User: The target is a DUF3782 domain-containing protein from Methanobrevibacter.

Target sequence: MKSKEEIGEKIELLNDKIAGLRAEEDELTNELKVILAGSELQSIMLTSTLVNSEAQNRDLLEKFEKRAVELNKRYEEASIDGNAELKNQTHAMIWTNDIRLDTIKWVLEEDYEEI

Starting nanobody, numbered sequentially: QVQLVESGGGLVQPGGSLRLSCAASGSNFKYSTLGWYRQAPGKQRELVAHIMRYGAADYADSVKGRFTISRDNAKNTVYLQMNSLKPEDTAVYYCNEQRERFDFESLRFVVVYDSWGQGTQVTVSS

Backbone model:
């Protein structure tokens, strides 16, 4: 598992970036708005992992993996039904959950590949 | 050497069926998005179907209802079941394995692995 110092340094870097983007939030491109939202989510996720034990973080990983399976089923059902609005909403939820998954995996040192 | 090995191509009559398989090596297959692409002579390679790491599948409009992508993580294998084949489905079919990860420095999802098979010929003809 990453050390509390390593996690804390990442939180500080993210919060500095978030503050910079928020200072000009009304002028952000759509791409930068997405980056801001992802960075905010990641900072919240890291903060939670910092106060958790390794066992609590592994439980969190399992929770979000289960949610990923459920969301992927919903996405496929919406695609089959031709419900574009629900498909897009579910895709956004998958995007959010994948950031949580990748953040927790980084903390637990279970990244599948570093290349 | 070759990380993706396709099989199951061949010659088939219109209305027939084929099942393509693509076997990968390595322990990270379960984290991959797997895809089937095809390229007909003189055309650009196009997506046929893909299946996300947690199982969501998506299809090109031209194959919806006829083709089914599936994965077996225990065998490191992705499949394309192709039913009701048409002459327009004639192409070389390629397997793709891609992994993305959220990158903390760029704050974007980035591709960290992208691998292609050599292709398998599918010919639909009388």
């Amino acid at each position: 598992m990453k050390s509390k110092e390593e996690i804390g340094e990442k939180i500080e870097l993210l919060n500095d970036k978030i503050a910079g983007l928020r200072a000009e939030e009304d002028e952000l491109t759509n791409e930068l708005k997405v980056i801001l939202a992802g960075s905010e989510l990641q900072s919240i996720m890291l903060t939670s992992t910092l106060v958790n034990s390794e066992a609590q973080n592994r439980d969190l990983l399992e929770k979000f993996e289960k949610r990923a399976v459920e969301l992927n089923k919903r996405y496929e059902e919406a695609s089959i039904d031709g419900n574009a609005e629900l498909k897009n909403q579910t895709h956004a939820m998958i995007w959010t959950n994948d950031i949580r998954l990748d953040t927790i995996k980084w903390v637990l040192e279970e990244d599948y590949e570093e290349i | 050497q070759v990380q993706l090995v396709e099989s199951g191509g061949g010659l088939v009559q219109p209305g027939g069926s084929l099942r393509l398989s693509c076997a990968a090596s390595g322990s990270n297959f379960k984290y991959s998005t797997l895809g089937w692409y095809r390229q007909a002579p003189g055309k650009q390679r196009e997506l046929v179907a893909h299946i996300m790491r947690y199982g969501a599948a998506d299809y090109a409009d031209s194959v919806k209802g006829r083709f089914t992508i599936s994965r077996d993580n225990a065998k490191n294998t992705v499949y394309l079941q192709m039913n009701s084949l048409k002459p327009e489905d004639t192409a070389v079919y390629y397997c793709n394995e891609q992994r993305e990860r959220f990158d903390f420095e760029s704050l974007r999802f980035v591709v960290v692995y992208d691998s292609w098979g050599q292709g398998t010929q599918v010919t639909v003809s009388s």

Nothing here is measured: all structures and binding effects are model predictions.

For the opening round, does Y54->S undermine what the nanobody already does well?

Model: Yes, severely: the prediction gives no reliable pose. In CDR2, Y54 rests against target E65, A68, V69, N72 and L101, a broad patch that serine is probably too small to cover. The starting design remains the reference.

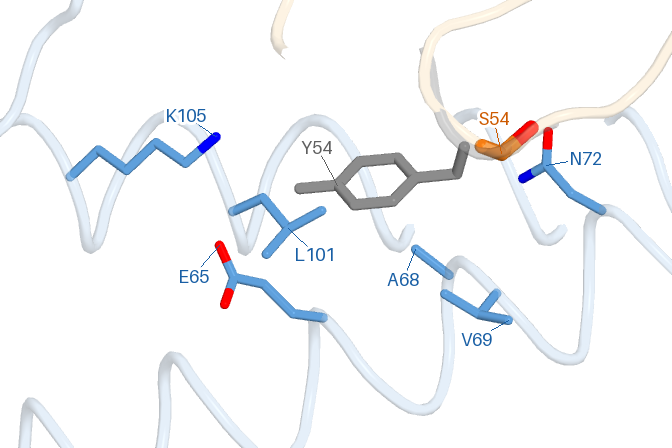
Y54->S, overlaid on the reference pose near target A68, N72 and L101, with the old side chain gray, the new orange and the target blue. Here and below, any dashes link polar atoms that lie close in one sampled model; the description keeps to bonds found in a majority of the models.

User: Say whether F104->L raises predicted binding.

Model: It doesn't; it lowers it. F104, in CDR3, lies against target K10, Q42, T103 and W106. Leucine finds no stable contact, and neighboring E105 loses its hydrogen bond to target K17. This version of the loop may depend on the ring.

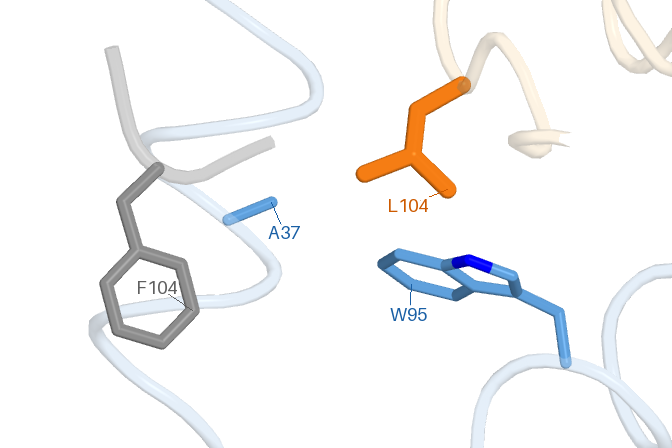
F104->L, with the old binder overlaid on the new pose, near target A37 and W95.

User: Say what A56->N, R99->H and F104->L together do to the interaction.

Model: They are predicted to loosen it greatly, leaving no dependable pose. In the reference, A56 sits against target N72 and Y75, while R99 forms a salt bridge with target E113. The leucine is unfavorable alone, but each replacement's share here is unknown.

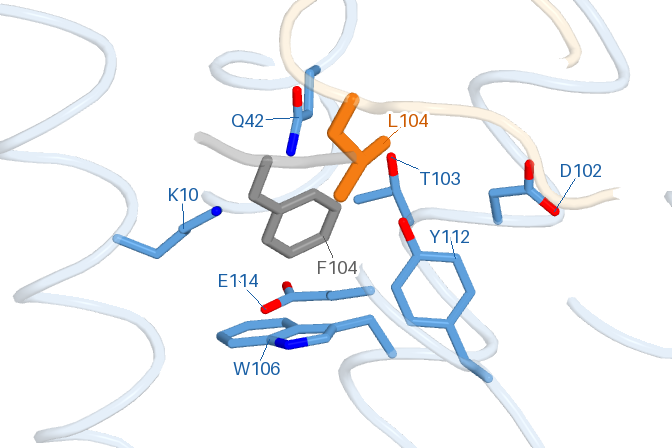
F104->L near target K10, Q42, T103 and W106.

User: Tell me whether R108->S affects binding.

Model: It seems to: predicted binding weakens. CDR3's R108 pairs with target E31, whereas short, neutral serine only grazes target I35. Binder F102 also loses its hold on target I99 and D102, so the effect may spread along the loop.

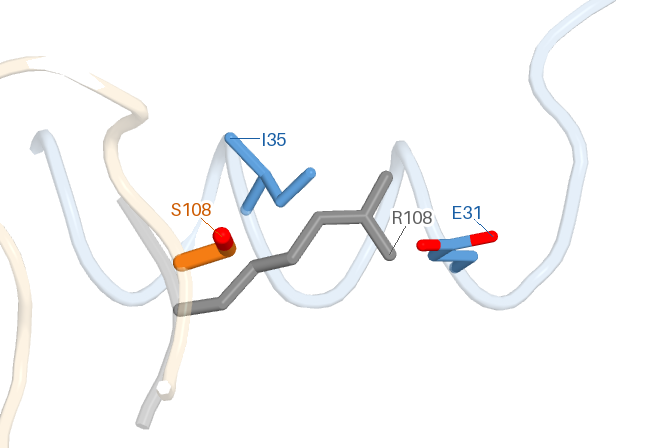
R108->S near target E31 and I35.

User: Do Y31->K, F104->I and E105->T together undermine the reference?

Model: No, they are predicted to build on it, and this becomes the reference. In CDR1, Y31's packing against target Y112 gives way to a lysine salt bridge with target D111. I104 still touches target K10, Q42 and W106, adds Y112, and makes backbone hydrogen bonds to K10 and Y112. T105 gives up the bond to target K17 and just brushes K10. No single replacement can be credited.

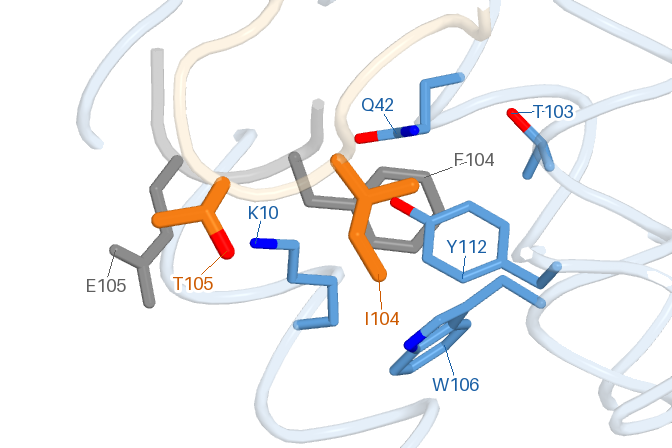
F104->I and E105->T near target K10, Q42, W106 and Y112.

User: Say whether R108->S raises predicted binding on this background.

Model: It does, and it is carried forward. The salt bridge to target E31 goes again, and serine only skims target K17. This time, though, binder K30 gains a salt bridge to target D111, and K31 a hydrogen bond to that residue's backbone. The reversal suggests that the best residue at 108 depends on the surrounding loops.

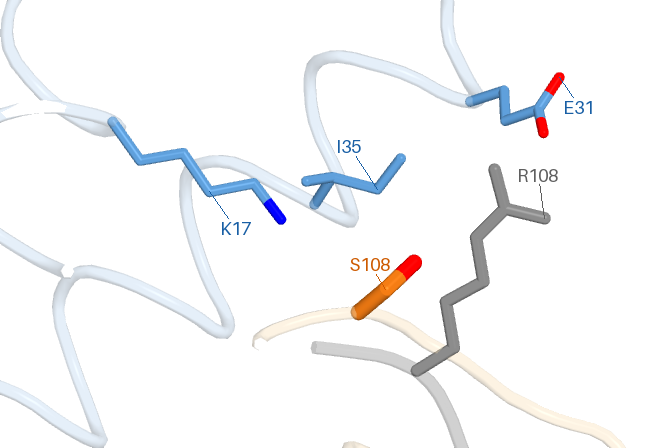
R108->S near target K17, E31 and I35.

User: Say what D103->Y does to the interaction.

Model: It loosens it drastically in the prediction, with no trustworthy pose. CDR3's D103 hydrogen-bonds to target Y112 and touches I115. A bulky ring probably cannot stand in for that compact carboxylate.

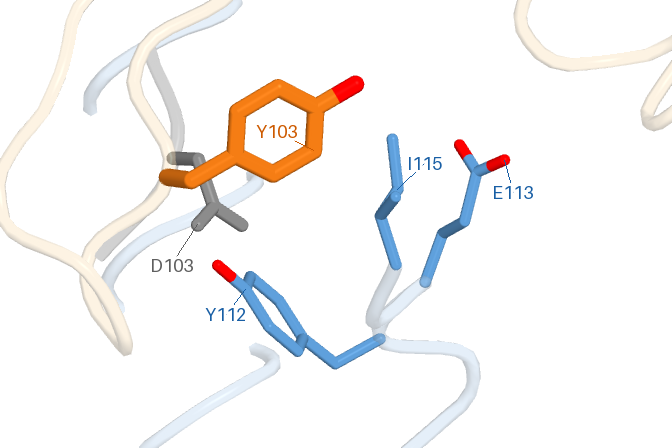
D103->Y near target Y112, E113 and I115.

User: Tell me whether A57->I affects binding.

Model: It seems to: predicted binding weakens sharply. Either residue at this CDR2 position only grazes target Y75 and E76, yet the pose shifts. Binder Y54 leaves target A68 for D98 and D102, and binder R101 loses a hydrogen bond to target Y112. The branched side chain may be hard to accommodate, though its own contacts don't show why.

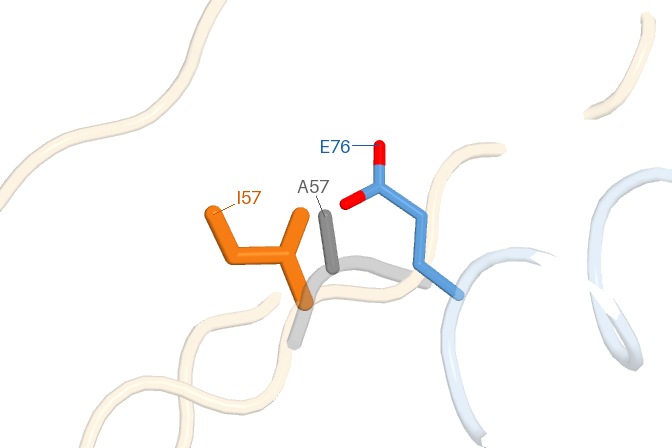
A57->I beside target E76.

User: Does A56->G undermine the reference?

Model: No, it brings a large predicted gain and becomes the reference. Glycine gives up alanine's packing against target N72 and Y75 but keeps the backbone hydrogen bond to N72. Binder H50 now hydrogen-bonds to target Y75, while binder A57 and D58 settle against target E76 and S79. Losing the methyl plausibly lets CDR2 lie closer to this helix.

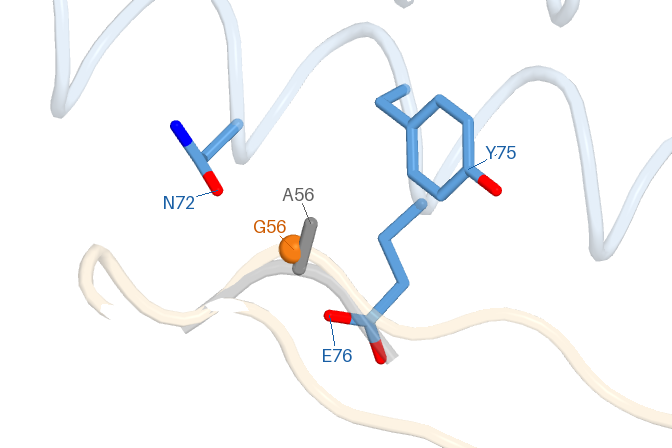
A56->G near target N72, Y75 and E76.

User: Say whether I104->F raises predicted binding.

Model: It doesn't; it lowers it. The ring reaches target Q42 and T103, but the contact with L46 and the backbone bond to Y112 disappear. Binder D103 and T105 also lose hydrogen bonds to target Y112 and E114. The loop as it now stands seems to fit an aliphatic side chain better.

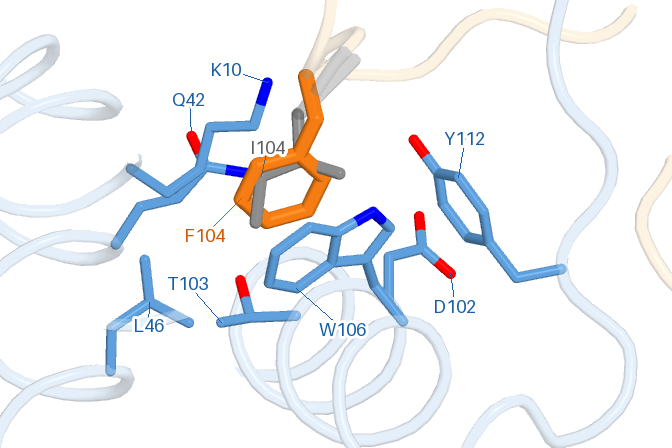
I104->F near target K10, Q42, L46, W106 and Y112.

User: Say what R99->Y, F102->W and S108->N together do to the interaction.

Model: They are predicted to loosen it. Tyrosine forfeits the salt bridge to target E113. F102 lies against target V34, I35, G38, W95 and I99; tryptophan trades V34 and W95 for S39 and Q42. N108, like serine, makes only glancing contact. Binder K31 also loses its salt bridge to target D111. The individual effects cannot be separated.

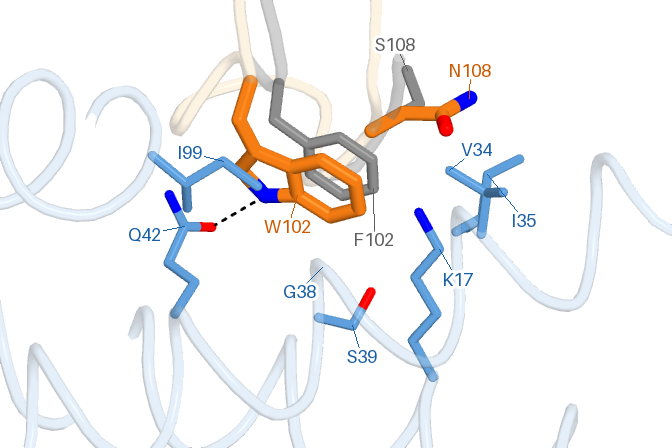
F102->W and S108->N near target K17, I35, G38, Q42 and I99.

User: Tell me whether D58->Y affects binding.

Model: It seems to: predicted binding weakens greatly, and no credible pose emerges. CDR2's D58 forms a salt bridge with target K87 and a hydrogen bond with S79. Tyrosine removes the charge and probably crowds the site.

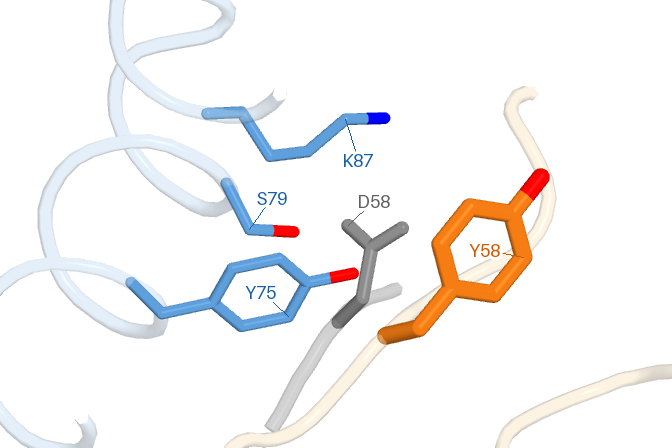
D58->Y near target Y75, S79 and K87.

User: Does G55->P undermine the reference?

Model: Yes, heavily: the prediction finds no convincing pose. G55 hardly meets target N72 and E76, so lost contacts explain little. Proline's rigid backbone may distort the CDR2 turn that positions Y54 and G56.

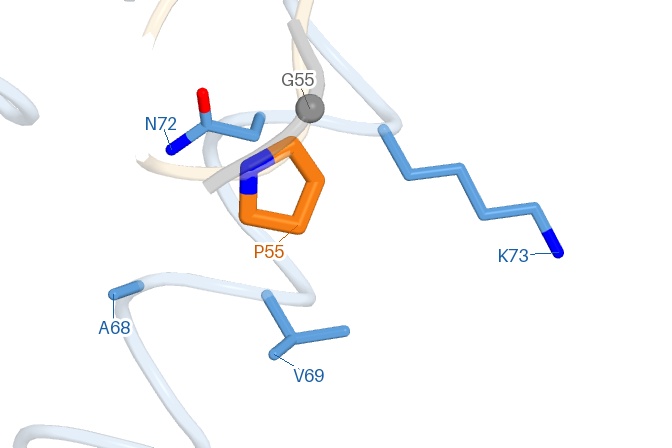
G55->P, overlaid on the reference pose near target A68, V69, N72 and K73.

User: Say whether I104->L raises predicted binding.

Model: It doesn't; it stays about flat, so isoleucine is retained. Leucine keeps the backbone bonds to target K10 and Y112 and trades packing on L46 and Y112 for Q42 and T103. Its poorer showing in the starting design suggests that context matters here too.

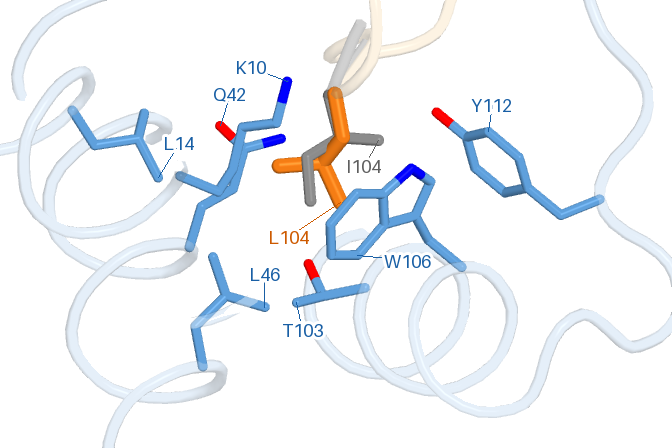
I104->L near target K10, Q42, L46, W106 and Y112.

User: Say what R101->M does to the interaction.

Model: Nothing notable; the predicted interaction holds, and the reference stands. At this CDR3 position, methionine loses arginine's hydrogen bonds to target Y112 and E113 but still lies against Y112 and I115. Packing by a long side chain may matter more here than charge.

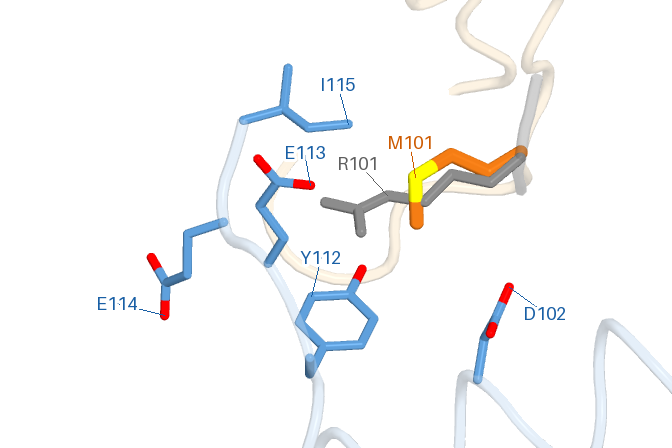
R101->M near target Y112, E113 and I115.

User: Which design comes out best?

Model: The one carrying Y31->K, A56->G, F104->I, E105->T and R108->S. It is predicted to bind far better than the start, with a confidently modelled interface.

Its sequence: QVQLVESGGGLVQPGGSLRLSCAASGSNFKKSTLGWYRQAPGKQRELVAHIMRYGGADYADSVKGRFTISRDNAKNTVYLQMNSLKPEDTAVYYCNEQRERFDITSLSFVVVYDSWGQGTQVTVSS

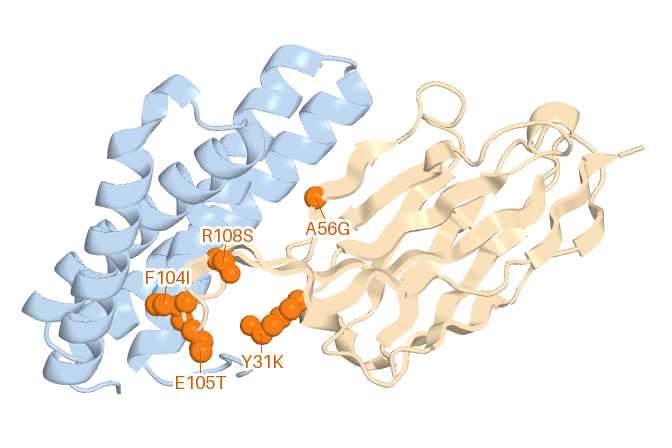
The final complex, with the target pale blue, the binder pale orange and side chains that differ from the start as orange spheres.

User: What does this target want from a binder?

Model: In CDR2, the predictions favor a compact turn against the target helix bearing N72 and Y75: tyrosine at 54, glycines at 55 and 56, alanine at 57, and aspartate at 58 facing target K87. They disfavor shrinking 54 to serine, putting proline at 55, or adding bulk at 57 or 58.

In CDR3, they favor aspartate over tyrosine at 103, isoleucine or leucine at 104 near target K10 and W106, and a long side chain at 101 along target Y112 and I115. The best design also keeps F102 on the hydrophobic patch around target I35, W95 and I99, and sets binder K30, K31, R53 and R99 against the target's acidic D111, D98, D102 and E113, though none of these is tested alone. Preferences at 104 and 108 change with the rest of the binder: the predictions favor an aliphatic 104 and serine at 108 only once the neighboring replacements are in place.